Designing a helical binder for a bacterial DUF7832 domain

How can a small helical protein hold a surface that mixes greasy side chains, acidic groups and stretches of loop backbone? Hydrocarbon needs to be covered, while any polar group that loses its water needs a new partner. That was the problem posed by this site on a bacterial DUF7832 domain-containing protein. All structures here were modelled, so every effect on binding is a prediction.

The target sequence: MKYDDASWHYSGDFPKDLPNEAGSTHIAMYAAWSALNGLASEYHTDECGAELAALRAREVTPREWFDRVSDGKLTDEDLSEAGNRFTAAYYVTNTQAGSLSDSYLEDYAGVFWAATSLYHVADTWTNFDAIAPIILKRYRWFTTRKSALRKFLGKWF

The starting minibinder, 73 residues long: DDDEDDARIFKLFRILKKIFRKIYLVISSSGGNSDDVLRILKFIKKILRPLNVMEIRFQARRNMRDSDDDDDD

Here is the predicted structure of the unmutated complex.
């Protein structure tokens, strides 16, 4: 499953003042957060270990890392099983269920509300540090809410 | 004529976003920190957030729909 692709963004009517790479920035911030928080697949930890180490050391930006290791494409092959469960619930633009209906793009837009567009958000570690705590809070809620819901349903069934 | 309707909707989102961004900049540059000013600025932020989301979702959906074999990439 492909969750997002930079080419979906820079194709067609894309801001002419931006390079095509700007189509991957919002994707790269999420992918980098996932990799730095133990949700990356073995492709990243085993085959791209040097690239992941450079990201962890902040020697490259999230977008520089993401475009190099994933060519602007976020797929289920980039994430662990837990990462894919969370991403399917939180990242997918068509997620429709429950209190997890708040999507990553809505949180991204909440943090970067003043940008000319979400594509104009700069690829910086400052911006990563603005969005990363929000993603972490959503992940903690996702794991806690799922556990609490199972406990509640098990109690009544 | 779905492509023509999609282009009109996309243009509408961009126009609305530009209007509310301009209103925000005018109000914030007027310098007030009263409770009423802060409430208006918070309301405008609440409007800008979904407009930015809809703009980017519309962009991705339109180009994803035109590319049936994205898994070849």
């Amino acid at each position: 499953m492909k969750y997002d692709d930079a080419s979906w963004h820079y194709s067609g009517d894309f801001p002419k003042d931006l390079p095509n790479e700007a189509g991957s920035t919002h994707i790269a911030m999420y992918a980098a957060w996932s990799a730095l928080n133990g949700l990356a697949s073995e492709y990243h930890t085993d085959e791209c270990g040097a690239e992941l180490a450079a990201l962890r050391a902040r020697e490259v930006t999230p977008r520089e890392w993401f475009d190099r290791v994933s060519d602007g494409k976020l797929t289920d092959e980039d994430l662990s099983e837990a990462g894919n469960r969370f991403t399917a619930a939180y990242y997918v633009t068509n997620t429709q269920a429950g209190s997890l209906s708040d999507s990553y793009l809505e949180d991204y837009a909440g943090v970067f509300w003043a940008a000319t567009s979400l594509y104009h958000v700069a690829d910086t570690w400052t911006n990563f540090d603005a969005i990363a705590p929000i993603i972490l809070k959503r992940y903690r809620w996702f794991t806690t809410r799922k556990s609490a819901l199972r406990k509640f349903l098990g109690k009544w069934f | 004529d779905d492509d023509e309707d999609d282009a009109r909707i996309f243009k509408l989102f961009r126009i609305l976003k530009k209007i509310f961004r301009k209103i925000y900049l005018v109000i914030s540059s007027s310098g007030g920190n009263s409770d009423d000013v802060l409430r208006i600025l918070k309301f405008i932020k609440k409007i800008l957030r979904p407009l930015n989301v809809m703009e980017i979702r519309f962009q991705a959906r339109r180009n994803m729909r035109d590319s049936d074999d994205d898994d070849d990439d």

The binder's second helix supplied most of the interface, running from target W113 past L118 and L105 to W8. Its first helix reached target D13 and the loop from W113 to T116. This design was the first baseline, and each candidate was built on and compared with the best design so far.

R49Y+D71N was predicted to bind worse. Binder R49 had hydrogen-bonded to the backbone of target E106 and rested on A109 and G110, while binder D71 only grazed target K2. Losing the arginine seemed the likelier cause, but the changes came together and the new complex could not be placed reliably.

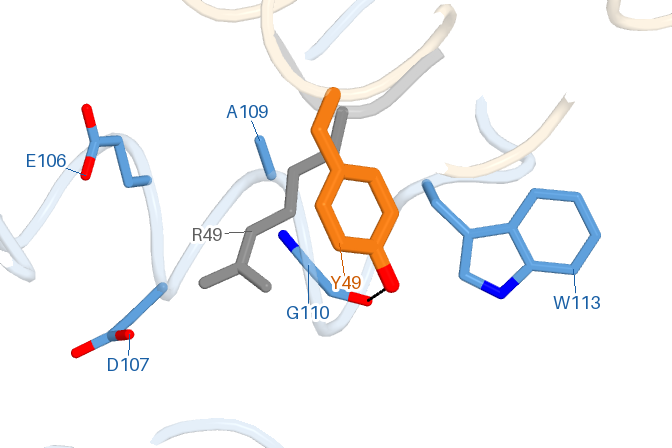
R49Y near target E106, A109 and G110, with the old side chain gray, the new one orange and target residues blue. Throughout, dashed lines are the polar contacts of just the one model drawn; the text follows the consensus of the predictions, so the two can differ.

R21L was predicted to be damaging. In the first helix, the arginine had hydrogen-bonded to the backbone of target A114 and A115. Leucine's side chain cannot do that, which may have mattered in this baseline, though the binding geometry was left uncertain.

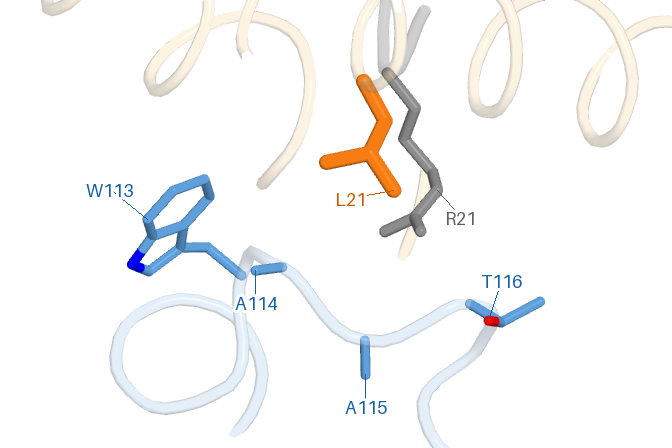
R21L beside target A114, A115 and T116.

R21L+M64V was also expected to bind worse. It added a shorter, branched residue where binder M64 had leaned on target W8. With no dependable arrangement, and R21L unfavorable alone, the valine could not be judged.

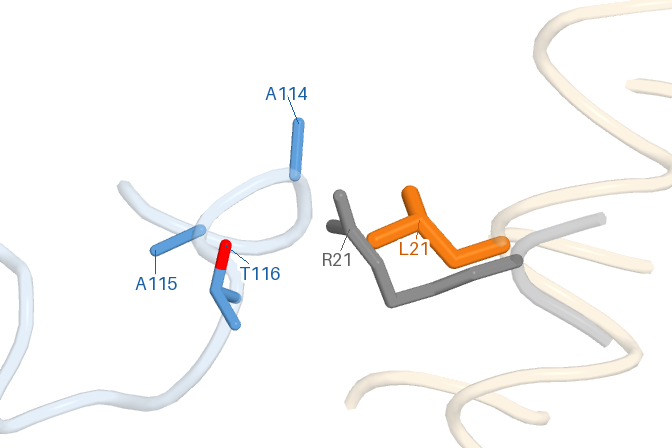
R21L with target A114, A115 and T116.

N63F was predicted to be damaging. Near the end of the second helix, the asparagine had hydrogen-bonded to the backbone of target W8 and S11. The new fit was unresolved, but a bulky ring without polar groups plausibly suited that backbone poorly.

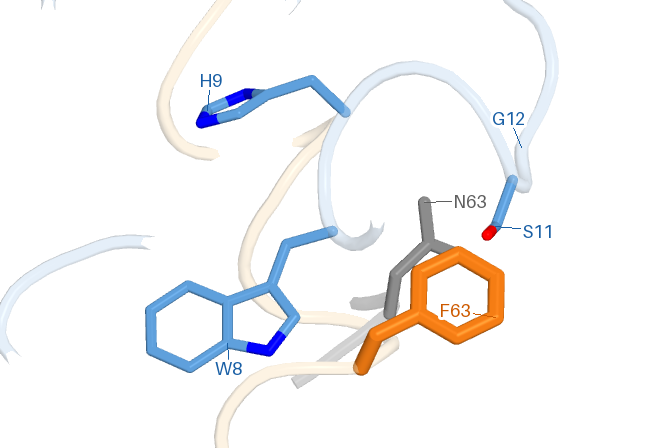
N63F near target W8 and S11.

For R21G+A60V, the prediction was worse binding. Glycine removed the side chain reaching the target's A114 loop and tends to loosen helices, while valine added bulk where binder A60 had skimmed target W8 and H9. No clear complex emerged to separate these effects.

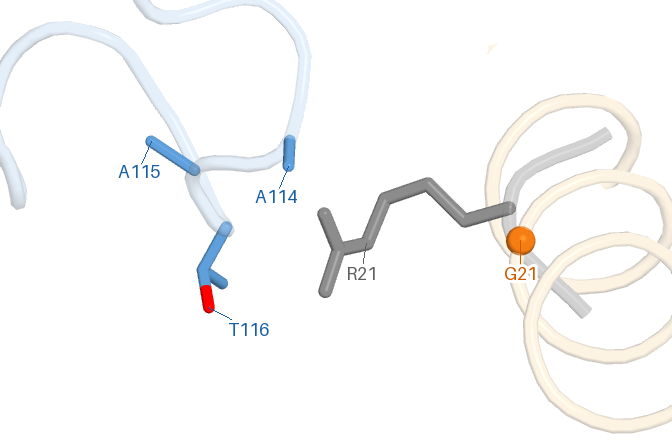
R21G near target A114, A115 and T116, with the variant overlaid on the earlier pose.

I56E was predicted to be severely damaging. Binder I56 had nestled among target L105, L118, Y119, H9 and H26. The variant found no convincing placement, probably because burying a carboxylate in such greasy surroundings is costly.

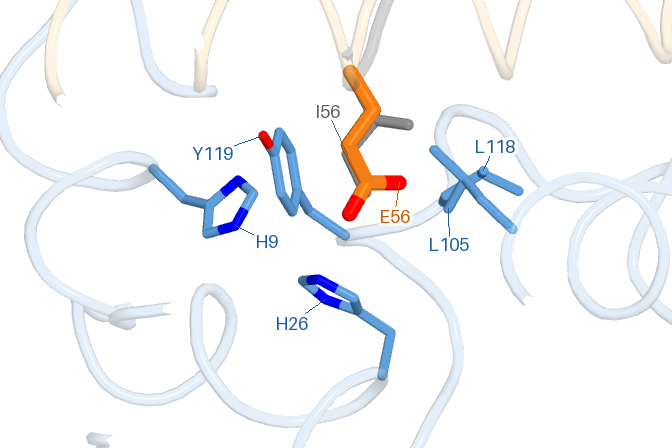
I56E among target H9, H26, L105, L118 and Y119.

M64P+D73E was predicted to bind worse, with an uncertain orientation. Proline replaced the methionine on target W8 and could have disturbed the helix. The terminal binder D73 had only brushed target K73, making proline the more natural, though unproven, suspect.

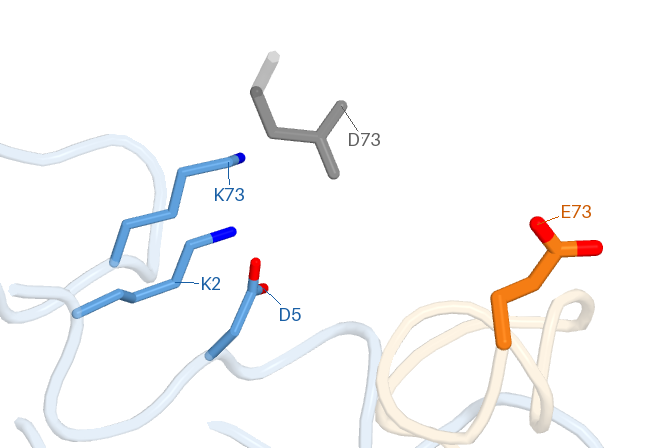
D73E near target K2, D5 and K73, with the variant superposed on the earlier pose.

R57D+Q59E came out as damaging in the prediction. Binder R57 had formed a salt bridge with target E106, and binder Q59 had hydrogen-bonded to the backbone of target H9, S11 and D13. Added acids could have repelled both E106 and D13, although no trustworthy structure showed this.

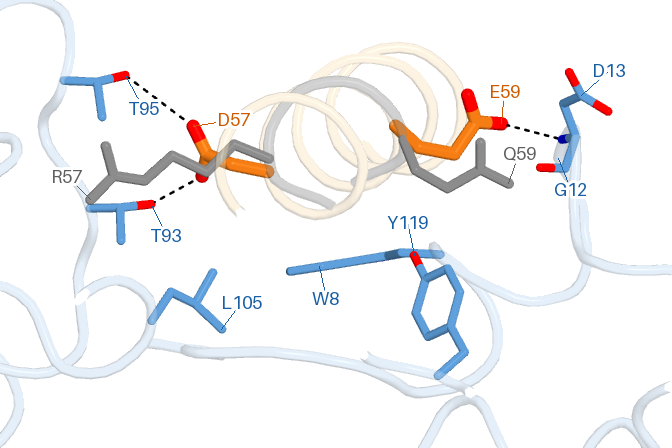
R57D and Q59E near target G12, D13, L105 and Y119.

L48M+N63M was expected to bind worse. One methionine replaced the leucine against target W113, and the other removed the amide that bonded to target W8 and S11. The latter echoed N63F, but the docking was doubtful and neither change was isolated.

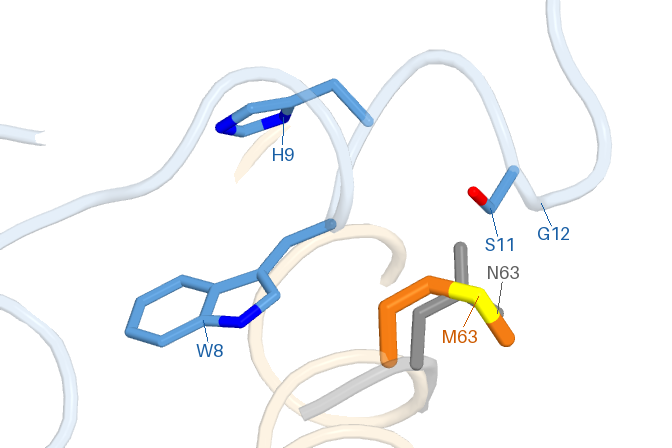
N63M near target W8 and S11.

N52D+V53N was predicted to bind far worse. Binder N52 had hydrogen-bonded to the backbone of target W113, and binder V53 had lain against target L105 and E106. Losing a donor and a nonpolar contact together might explain it, though the new contacts could not be established.

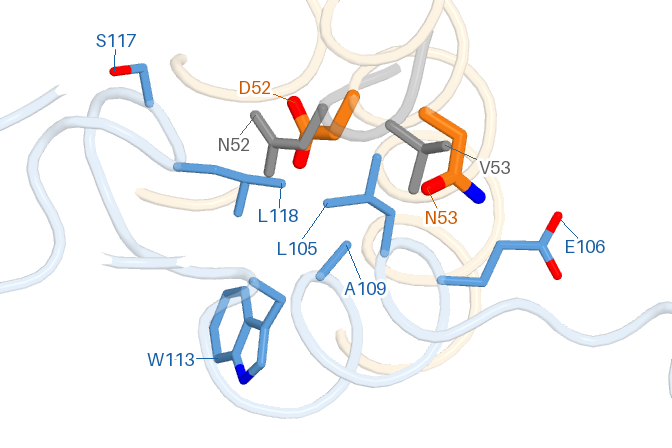
N52D and V53N near target L105, E106, W113 and L118, with the variant laid over the earlier pose.

F10L+N52H was predicted to be advantageous. Binder H52 kept the backbone hydrogen bond to target W113 and the contact with L118, and now also pressed against W113 and S117. Binder L10 gave up phenylalanine's contact with target D13, whose backbone gained a bond from binder R14. A ring that both packs and donates seemed well suited here, but the credit belonged to the pair, which became the baseline.

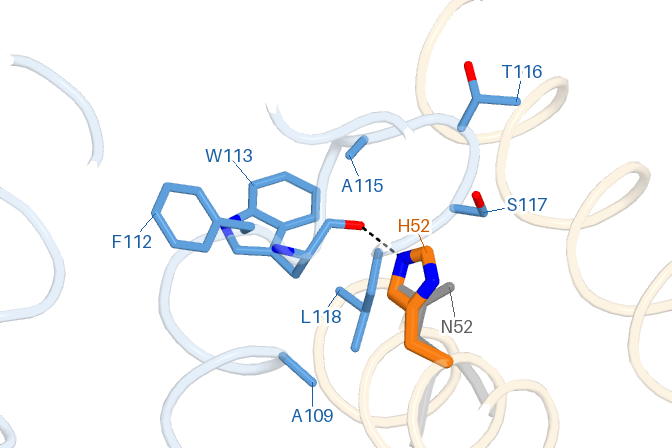
N52H beside target W113, S117 and L118.

M64Q was predicted to be tolerated, with no gain, so the baseline stood. Glutamine lay on target W8 as methionine had, suggesting that a long, flexible side chain sufficed even with a polar tip.

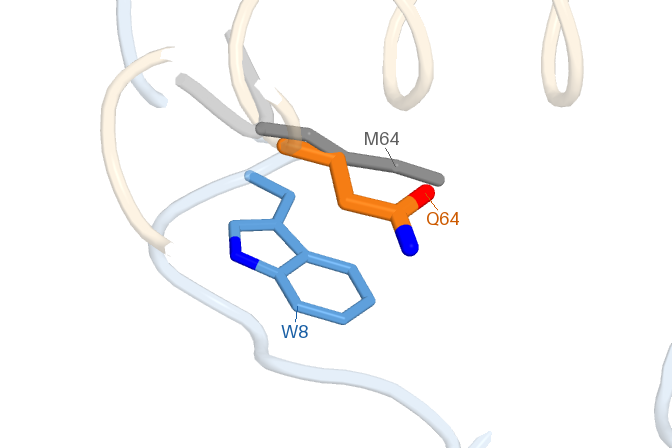
M64Q against target W8.

I56Y was predicted to be severely damaging. Tyrosine retained isoleucine's contacts with target L105, L118 and Y119 and added hydrogen bonds to D4, H9 and H26. Those gains did not explain the outcome; perhaps the ring was too large, or its hydroxyl too costly to bury.

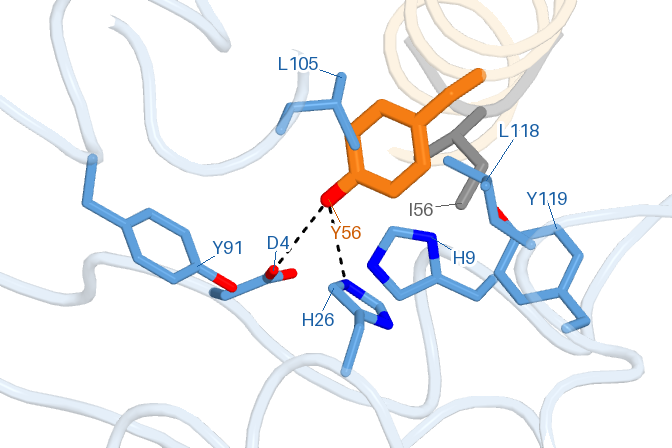
I56Y among target D4, H9, H26, L105, L118 and Y119.

R21K+R57K was expected to bind about as well as the baseline and was not kept. Binder K21 preserved the backbone bonds to target A114 and A115, whereas binder K57 lost the bond to target S103 and the salt bridge to E106. That bridge was apparently dispensable in this pairing, which retained both positive charges.

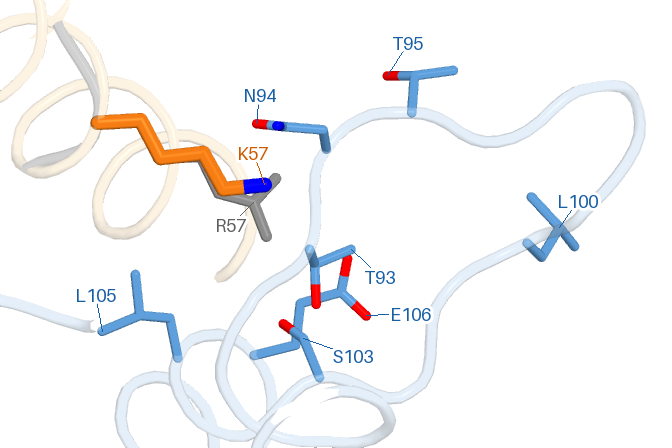
R57K near target S103, L105 and E106.

K17Q was predicted to bind better and became the baseline. The lysine had hydrogen-bonded to the backbone of target T116, yet glutamine only skirted T116 and S117. Elsewhere, binder R14, Y24 and E55 picked up contacts with target P15, A114 and Y119, respectively, while binder R21 lost its bond to target A115. The benefit may have come from this resettling.

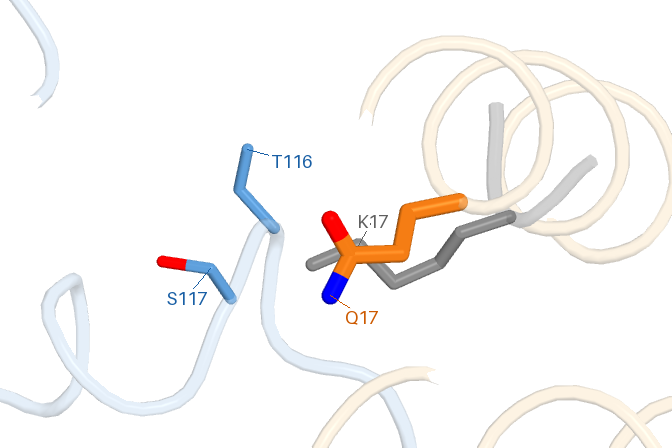
K17Q beside target T116 and S117.

L48Y+E55D was predicted to bind far worse. Binder Y48 stayed on target W113 and added a backbone bond to A115, while the shorter binder D55 largely withdrew from target Y119. Crowding at the loop or lost packing could have been responsible, but the contacts did not settle it.

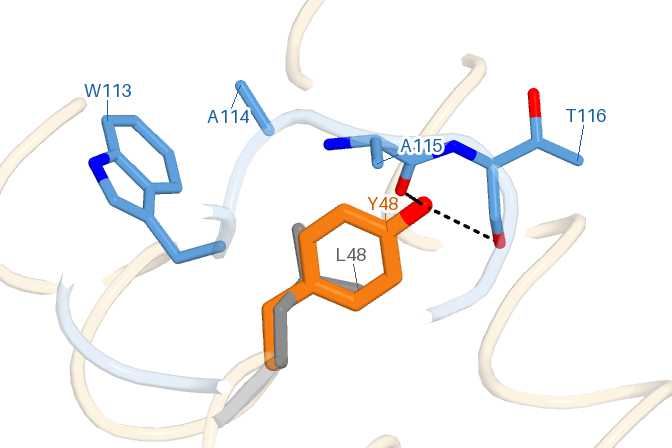
L48Y near target W113, A114 and A115.

P50T was predicted to be advantageous and was carried forward. Neither residue made lasting contact with the target. Proline interrupts a helix's backbone hydrogen bonding, so threonine may have steadied the second helix. Nearby, binder R49 and H52 regained contact with target A109 and S117, respectively, while binder R21 moved its backbone bond from target A114 to T116.

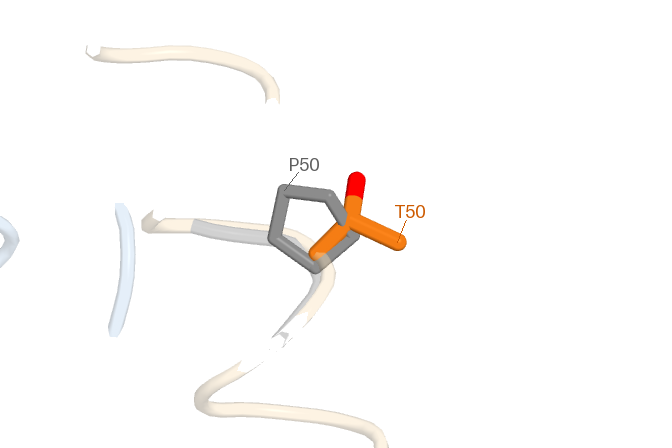
P50T, with no target residue close enough to be drawn.

R21L, now on this baseline, was predicted to be tolerated but brought no improvement and was set aside. Leucine traded arginine's bond to target T116 for packing against A114. Since the same change had hurt the starting design, the intervening changes had presumably reduced the dependence on this arginine.

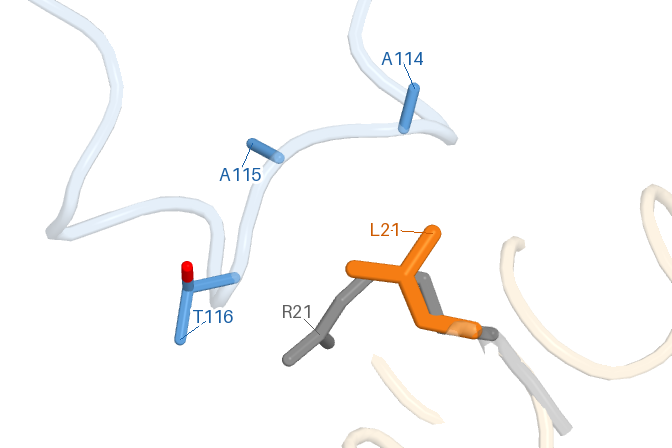
R21L next to target A114, A115 and T116.

I56M left predicted binding about the same, and isoleucine stayed. Methionine covered target L105, L118 and Y119 and extended to H9 and H26. Unlike glutamate or tyrosine, it offered flexible, nonpolar bulk, which apparently fitted.

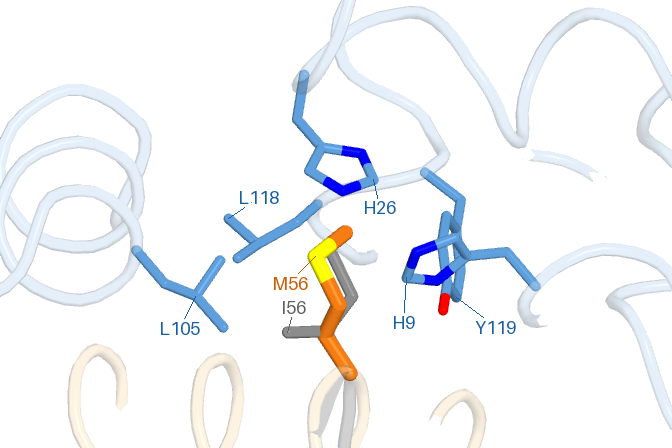
I56M among target H9, H26, L105, L118 and Y119.

The best design overall carried F10L+K17Q+P50T+N52H. It had a confidently modelled interface and was predicted to bind far better than the start.

Its sequence: DDDEDDARILKLFRILQKIFRKIYLVISSSGGNSDDVLRILKFIKKILRTLHVMEIRFQARRNMRDSDDDDDD

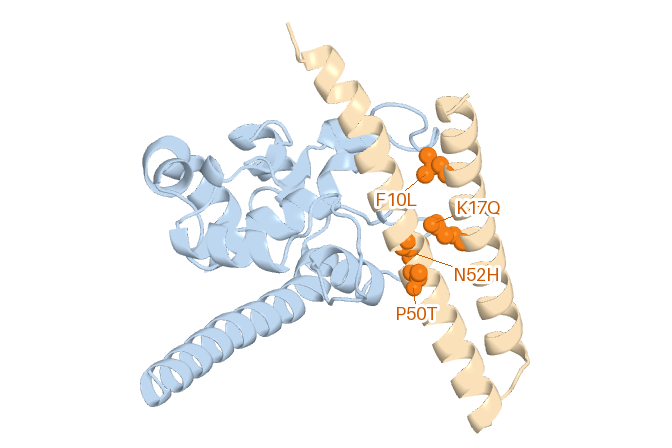
The final complex, with the target pale blue, the binder pale orange and side chains that differ from the start as orange spheres.

What, then, did this target want? The predictions favored an uninterrupted second helix, with threonine over proline at binder position 50 and isoleucine or methionine at 56, facing target L105, L118 and Y119. Around target W113, the best design used binder Y24, K45 and L48 for packing, and H52, introduced alongside L10, for both packing and a backbone bond. Binder V53 covered target L105, while binder R49, Q59 and N63 supplied polar partners for target backbone.

The predictions also favored glutamine over lysine at binder position 17, and accepted methionine or glutamine at 64, lysine at 57 alongside K21, and leucine at 21 only in the improved design. They argued against charge or an aromatic ring at 56, nonpolar replacements at 63 and, from paired changes only, new acids at 52, 57 and 59. Extra hydrogen bonds alone were no guarantee of better predicted binding.